The target is a DUF4411 family protein from Prevotellaceae.

Target sequence: MEYYFDTSSLVALARYYHPFDKDGRLFDFVRSKFQNKEIIVLDAILNEAKFTSKGIALKAYPFIEEQKDLIIDTKELMPYSTKKFGNMVDKNFAVAALLNNGKVNYSIMKQVFLNSGDGKLILTMYNRLHDDKEAKICIVTEESKTGNDGKIFKKIPALCEFIGARCISLVDFLQTTSFYVEM

Starting binder: MSAIVKAILAGEASEEAFDLYELTRDVFDYFKDPQATLAWLIYKYDYSDRQLDIIEQIIKYLDEEAKDNNNQ

Predicted structure:
Amino acid sequence: MEYYFDTSSLVALARYYHPFDKDGRLFDFVRSKFQNKEIIVLDAILNEAKFTSKGIALKAYPFIEEQKDLIIDTKELMPYSTKKFGNMVDKNFAVAALLNNGKVNYSIMKQVFLNSGDGKLILTMYNRLHDDKEAKICIVTEESKTGNDGKIFKKIPALCEFIGARCISLVDFLQTTSFYVEM
Amino acid sequence: MSAIVKAILAGEASEEAFDLYELTRDVFDYFKDPQATLAWLIYKYDYSDRQLDIIEQIIKYLDEEAKDNNNQ
């Protein structure tokens, strides 16, 4: 199983678990999973992690930034069907009632979303599930499905439902990978 | 330059205002565009109208600084 961490899950790991990791067992577990490509970090996620919550995730887990060859490059990532994916963003991912809040037009919001960590994660799942519907892939996120209070785009759990992708919480990741059994 | 930005740069603003400045600056350095910076912040965070007003003033300052460096 390949676990794609979003920025929220990396921050949560650093903020809520790392301070209690006195013997470094969590640190070694995360490092091992990253080196074995079981934890996957996209370049867009790494870039956001640098400035999200004052960079707490990269301060806690500096090997993520240091081992750049393990970071997945998404700069030239394209959907297998640009028309189909673009329509899905406009019709299913966007919350139509919020498109004109008066601050930023939709075209700019869409481009920001598509280049964001979340947009790159969804695009990656979209392409990989097209190539292999039985791919052993999952997004790890702390976002909730019901978090569209004033947001133009739906949150990762809802986006995953539209593309048929799996997503789990950080707690579920730690339980599924047997971290707590090895404590 | 607005009063809140002057206070931030002088180290005289609240911790909240300074944290907004640091985050907004880092996002602006990443996107290099005022509207993209605002869009990303609105997309990722749930700001009050007062916080958005401060953010917009910070973005204006950052954009003016970037343009003063001779965007030819």

Every structure and binding outcome here comes from computation; none has been measured.

Design 1. Predict the consequence of D26Y, Y30F and E56K for target engagement.

Result: Probably weaker engagement, so the starting binder remains the working design. Originally, binder Asp26 lies against target Phe51, Tyr30 against target Asn47 and Phe51, and Glu56 forms a salt bridge with target Lys103. The variant has no reliable pose. Lys56 may repel Lys103, but the three effects cannot be separated.

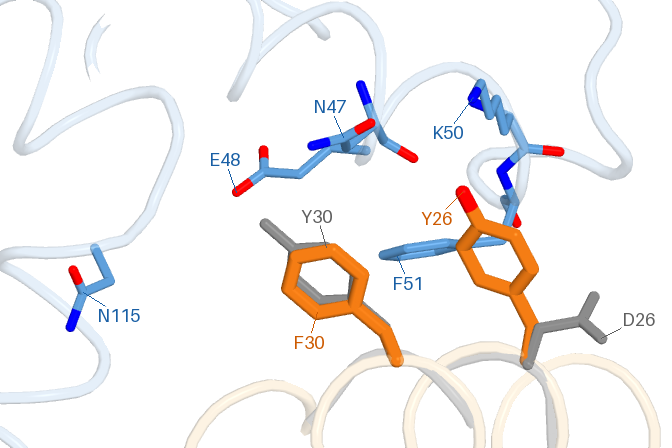
Y30F and D26Y near target Asn47 and Phe51, overlaid on the earlier pose, with old side chains gray, new ones orange and target residues blue. Each close-up shows one of several predicted models, with close polar atoms joined by dashes; the text counts only contacts that most of the models share.

Design 2. What is the expected affinity change for the D19N, V27M, Y45T variant?

Result: A large predicted decrease, and the variant is dropped. In the working design, Asp19 pairs with target Lys54, Val27 rests on target Phe51, and loop residue Tyr45 makes a backbone hydrogen bond to target Lys151. Asparagine lacks the charge for a salt bridge, but with the new pose uncertain, the cause stays open.

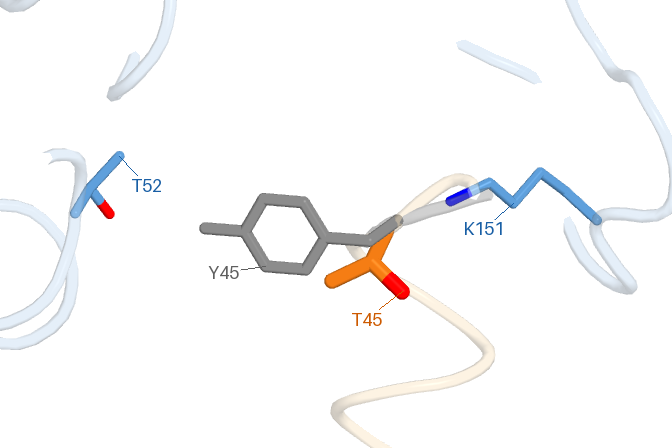
Y45T beside target Thr52 and Lys151.

Design 3. Can I order W40Y without worrying about losing binding?

Result: Going by the prediction, yes: binding should improve, and this becomes the working design. Like the tryptophan it replaces in helix 3, Tyr40 hydrogen-bonds to target Glu48 and nestles against Glu48, Phe51 and Val112. The unchanged contacts do not explain the gain, though the smaller ring may fit more comfortably.

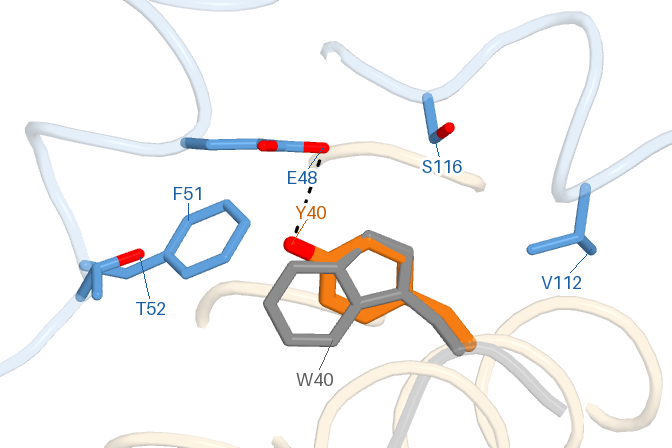
W40Y among target Glu48, Phe51 and Val112.

Design 4. How would you describe the impact of Y30D and D46S on binding?

Result: Negative, according to the model, so neither is kept. Binder position 30 trades packing against target Asn47 for a hydrogen bond to it. Position 46, which only grazed target Lys151, now hydrogen-bonds to that lysine. The new bonds may not repay the loss of an aromatic ring and of a negative charge near Lys151.

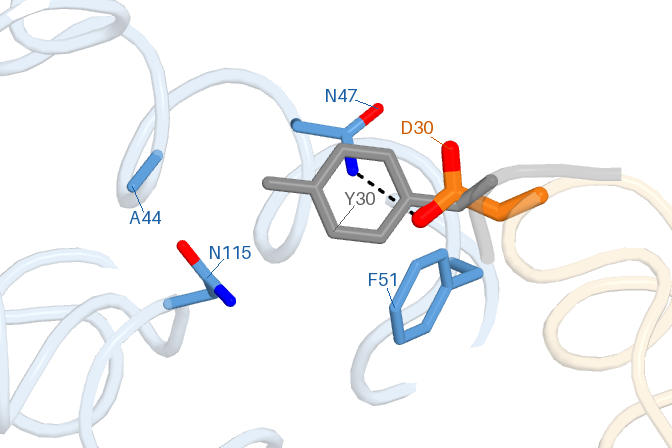
Y30D near target Asn47 and Phe51.

Design 5. True or false: A36E with Y43L strengthens binding to the target.

Result: True, predicted binding improves, and both join the working design. Binder Ala36 only brushed target Ile108 and Val112, whereas Glu36 hydrogen-bonds to Gln111 and leans on Val112. Leu43 gives up the tyrosine's hydrogen bond to target Asp118, keeps Phe113 and Phe153, and adds Met109 and Val112. Binder Ile42 also gains packing on target Met109 and a backbone hydrogen bond to Lys151. Leucine plausibly suits this greasy pocket, although either substitution could drive the gain.

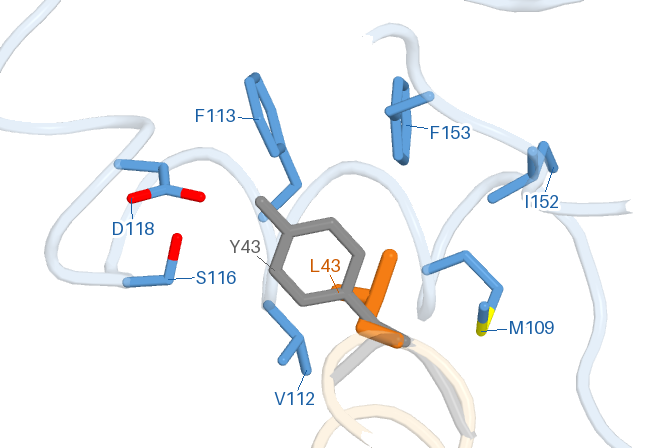
Y43L among target Met109, Val112, Phe113 and Phe153.

Design 6. Predict the consequence of S14P, K60A and N69E for target engagement.

Result: Probably no change, and the working design stands. Binder position 14 is in a loop, 60 and 69 are in helix 4, and none steadily touches the target before or after.

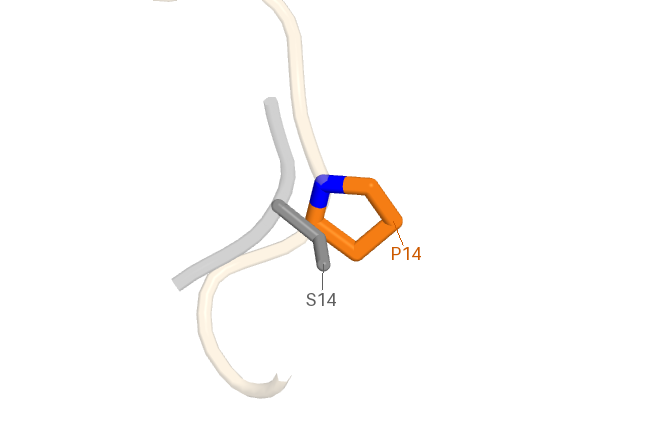
S14P, with no target residue close enough to draw.

Design 7. What is the expected affinity change for the D33N variant?

Result: None to speak of is predicted, so Asp33 stays. This binder loop position has no lasting target contact, whether charged or neutral.

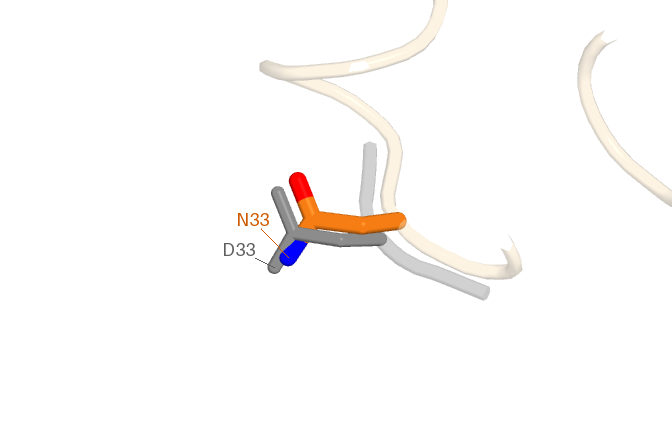
D33N, with no target residue nearby.

Design 8. Can I order E36Q, I42E and L43K together without worrying about losing binding?

Result: No, predicted binding drops steeply, and the set is discarded. The model cannot place this variant with confidence. Binder Glu36 had bonded to target Gln111, while Ile42 and Leu43 covered target Met109 and, in Leu43's case, Val112, Phe113 and Phe153. Putting two charges against this nonpolar surface is a likely cause, though neither is tested alone.

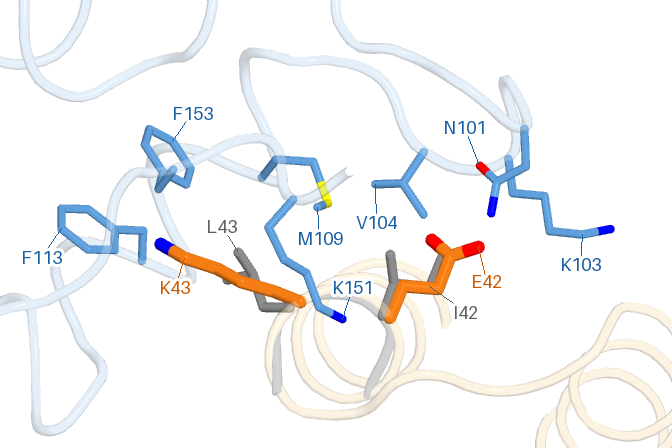
L43K and I42E overlaid on the earlier pose, near target Met109, Phe113 and Phe153.

Design 9. How would you describe the impact of D68K on binding?

Result: Negligible in the model, and it is not adopted. The charge reversal falls late in the binder's helix 4, where neither side chain holds a target contact.

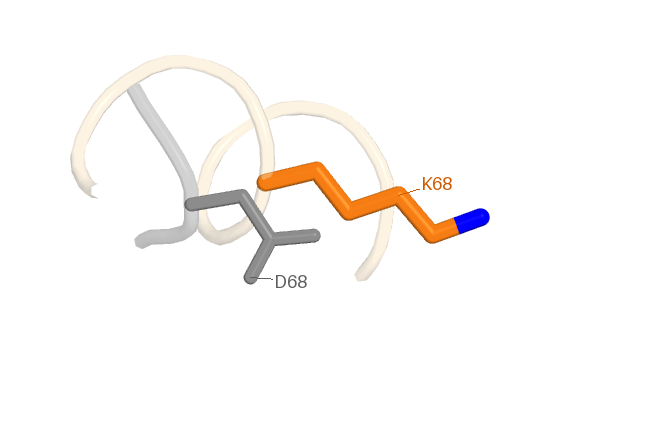
D68K, with no target residue in range.

Design 10. True or false: combining L23M, A39I and K44E strengthens binding to the target.

Result: False; predicted binding gets much weaker, with no trustworthy pose, and the working design is retained. There, Leu23 skims target Phe51, Ala39 fits against target Val104, Met109 and Val112, and Lys44 forms a salt bridge with target Asp118. Isoleucine may crowd the alanine's niche, and glutamate may repel Asp118.

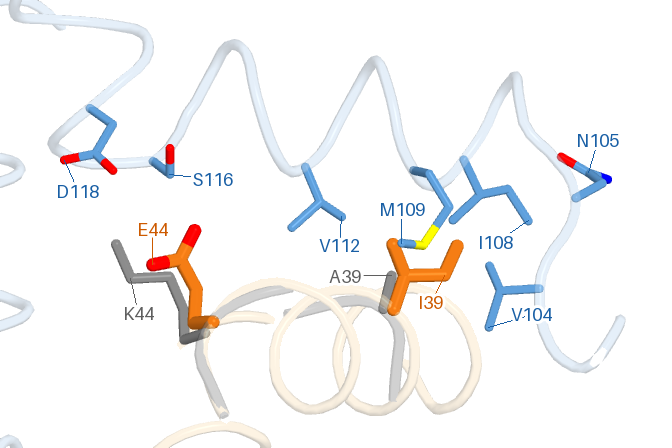
A39I and K44E overlaid on the earlier pose, near target Val104, Met109, Val112 and Asp118.

Design 11. Predict the consequence of N71G for target engagement.

Result: Probably no change, so Asn71 remains. At the binder's C-terminal end, neither asparagine nor glycine engages the target consistently.

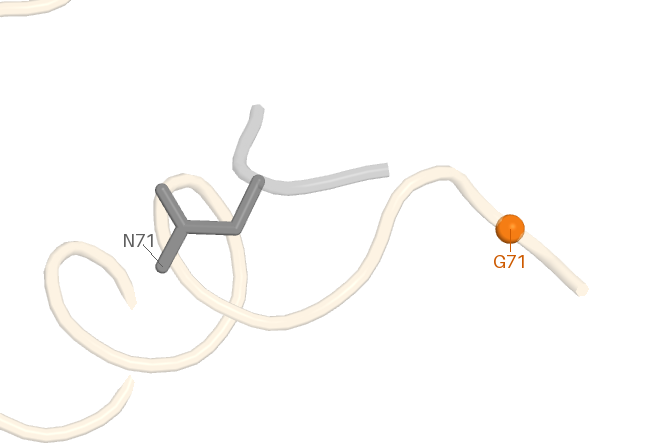
N71G, with the old binder overlaid on the new pose and no target residue nearby.

Design 12. What is the expected affinity change for the L43A variant?

Result: A predicted decrease, so Leu43 stays. The leucine contacts target Met109, Val112, Phe113 and Phe153, while alanine loses all of these and merely grazes target Lys151 and Lys155. A methyl group appears too small to fill the pocket.

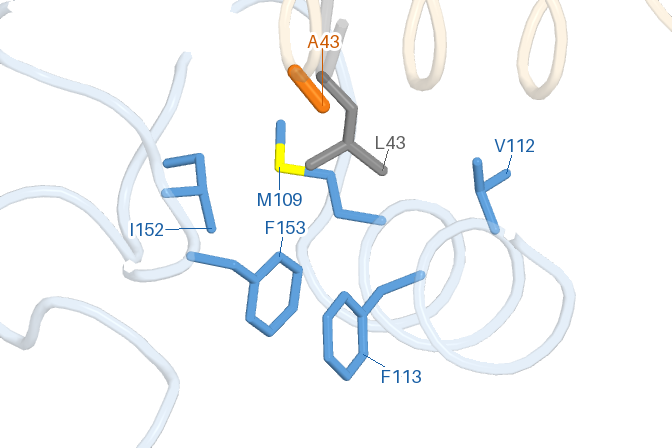
L43A facing target Met109, Val112, Phe113 and Phe153.

Design 13. Can I order L52E without worrying about losing binding?

Result: No, binding is predicted to fall sharply, and the substitution is rejected. In the binder's helix 4, Leu52 packs against target Lys103, and Glu52 forms a salt bridge with it instead. That sounds attractive, but lysine also has a long hydrocarbon stem. Covering it may be worth more than pairing with its charge, or the leucine may support the binder's own fold.

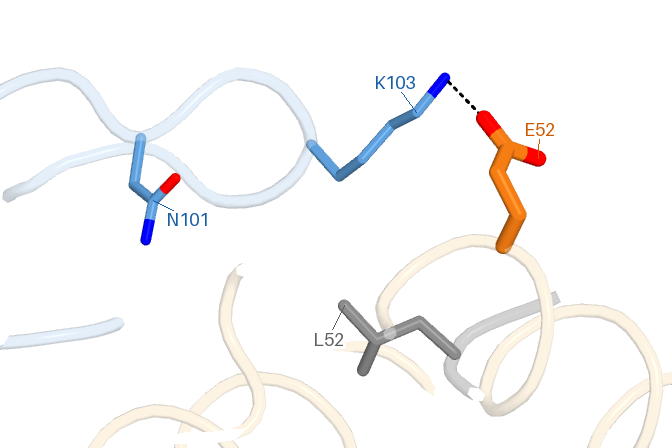
L52E beside target Asn101 and Lys103.

Design 14. How would you describe the impact of E36D and L38V on binding?

Result: Strongly negative in the prediction, so both are left behind. Binder Asp36 still meets target Val112 but loses the hydrogen bond to Gln111. Val38 hardly reaches target Lys103 and Val104, where leucine sat against Val104. Elsewhere, binder Tyr30 and Tyr40 lose hydrogen bonds to target Asn47 and Glu48, and binder Ala39 leaves Val104. A new salt bridge from binder Lys44 to Glu48 does not compensate. Shortening both side chains seems to unsettle the wider interface.

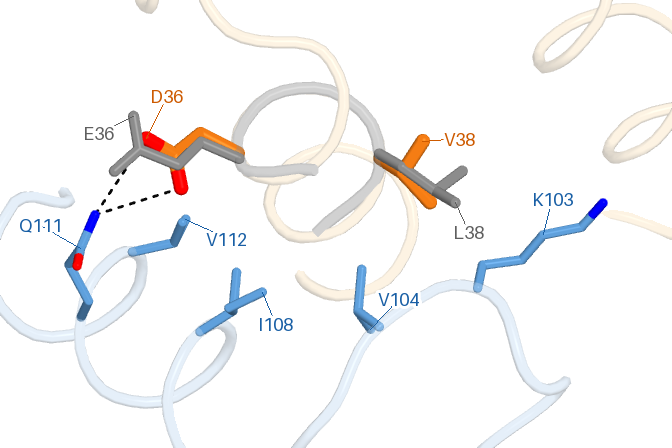
E36D and L38V near target Val104, Gln111 and Val112.

Design 15. True or false: K6R, F31Y and I54V together strengthen binding to the target.

Result: True, computed binding improves, and this becomes the working design. Binder Tyr31, in helix 2, rests on target Val112 just as phenylalanine did. Positions 6 and 54 make no steady target contact either way, and binder Tyr40 loses its hydrogen bond to target Glu48. These contacts do not account for the improvement, and no single substitution can be credited.

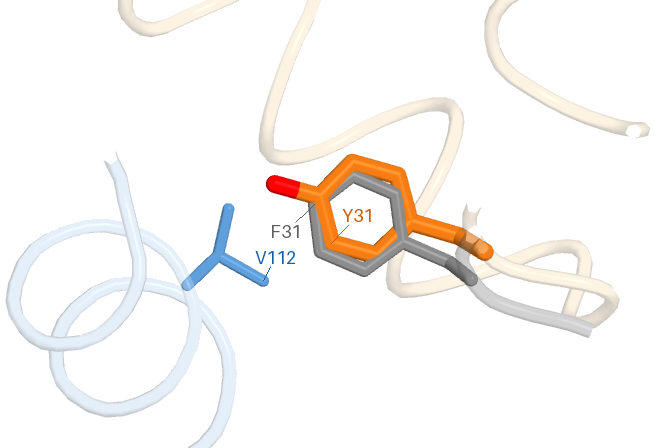
F31Y against target Val112.

Design 16. Predict the consequence of I4V, R50E and K60A for target engagement.

Result: Probably no change, and none is carried forward. These binder positions, in helices 1 and 4, lack persistent target contacts with either old or new side chains.

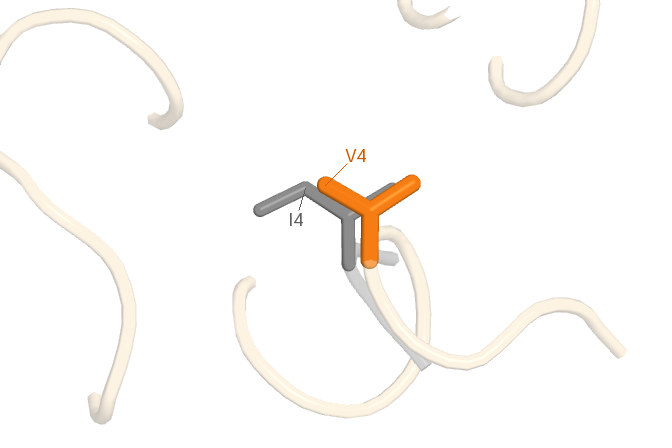
I4V, with no target residue close enough to show.

The best overall is design 15, which carries K6R, F31Y, A36E, W40Y, Y43L and I54V. It is predicted to bind far better than the starting binder, with a confidently modelled interface.

Final binder: MSAIVRAILAGEASEEAFDLYELTRDVFDYYKDPQETLAYLILKYDYSDRQLDVIEQIIKYLDEEAKDNNNQ

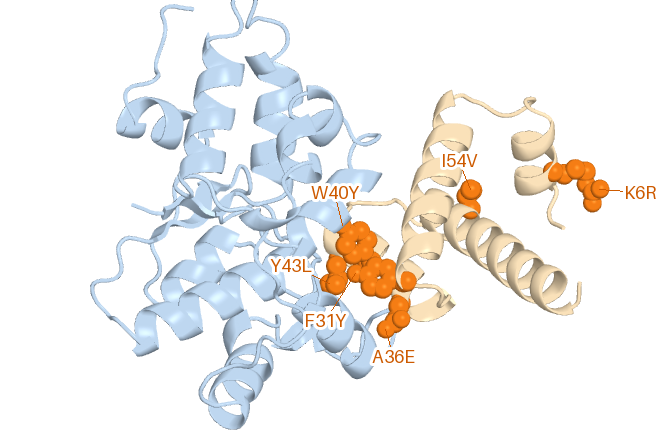
The whole final complex, with the target pale blue, the binder pale orange and side chains that differ from the start as orange spheres.

The predictions favor a binder whose helix 3 covers the target's nonpolar patch of Val104, Met109, Val112, Phe113 and Phe153. Position 43 does best with a sizeable hydrophobic residue such as leucine, supported by Leu38, a small Ala39 and Ile42. Tyrosine is preferred to tryptophan at 40. From helix 2, Asp26, Val27 and Tyr30 cover target Phe51, and Tyr31 meets Val112.

Around this core, the favored design keeps polar partners: binder Glu36 for target Gln111, Lys44 for Asp118, Asp19 for Lys54, Asp46 for Lys151 and Glu56 for Lys103, with Leu52 also lying against Lys103. These polar residues change only in combinations, so their individual worth is uncertain.

The predictions argue against shrinking Leu43 or giving position 52 a negative charge. More tentatively, they disfavor charges at 42 and 43, shorter side chains at 36 and 38, bulk at 39, and charge reversals at 44 and 56. A new hydrogen bond or salt bridge is no guarantee of gain when it costs packing, and substitutions confined to positions away from the interface make little predicted difference.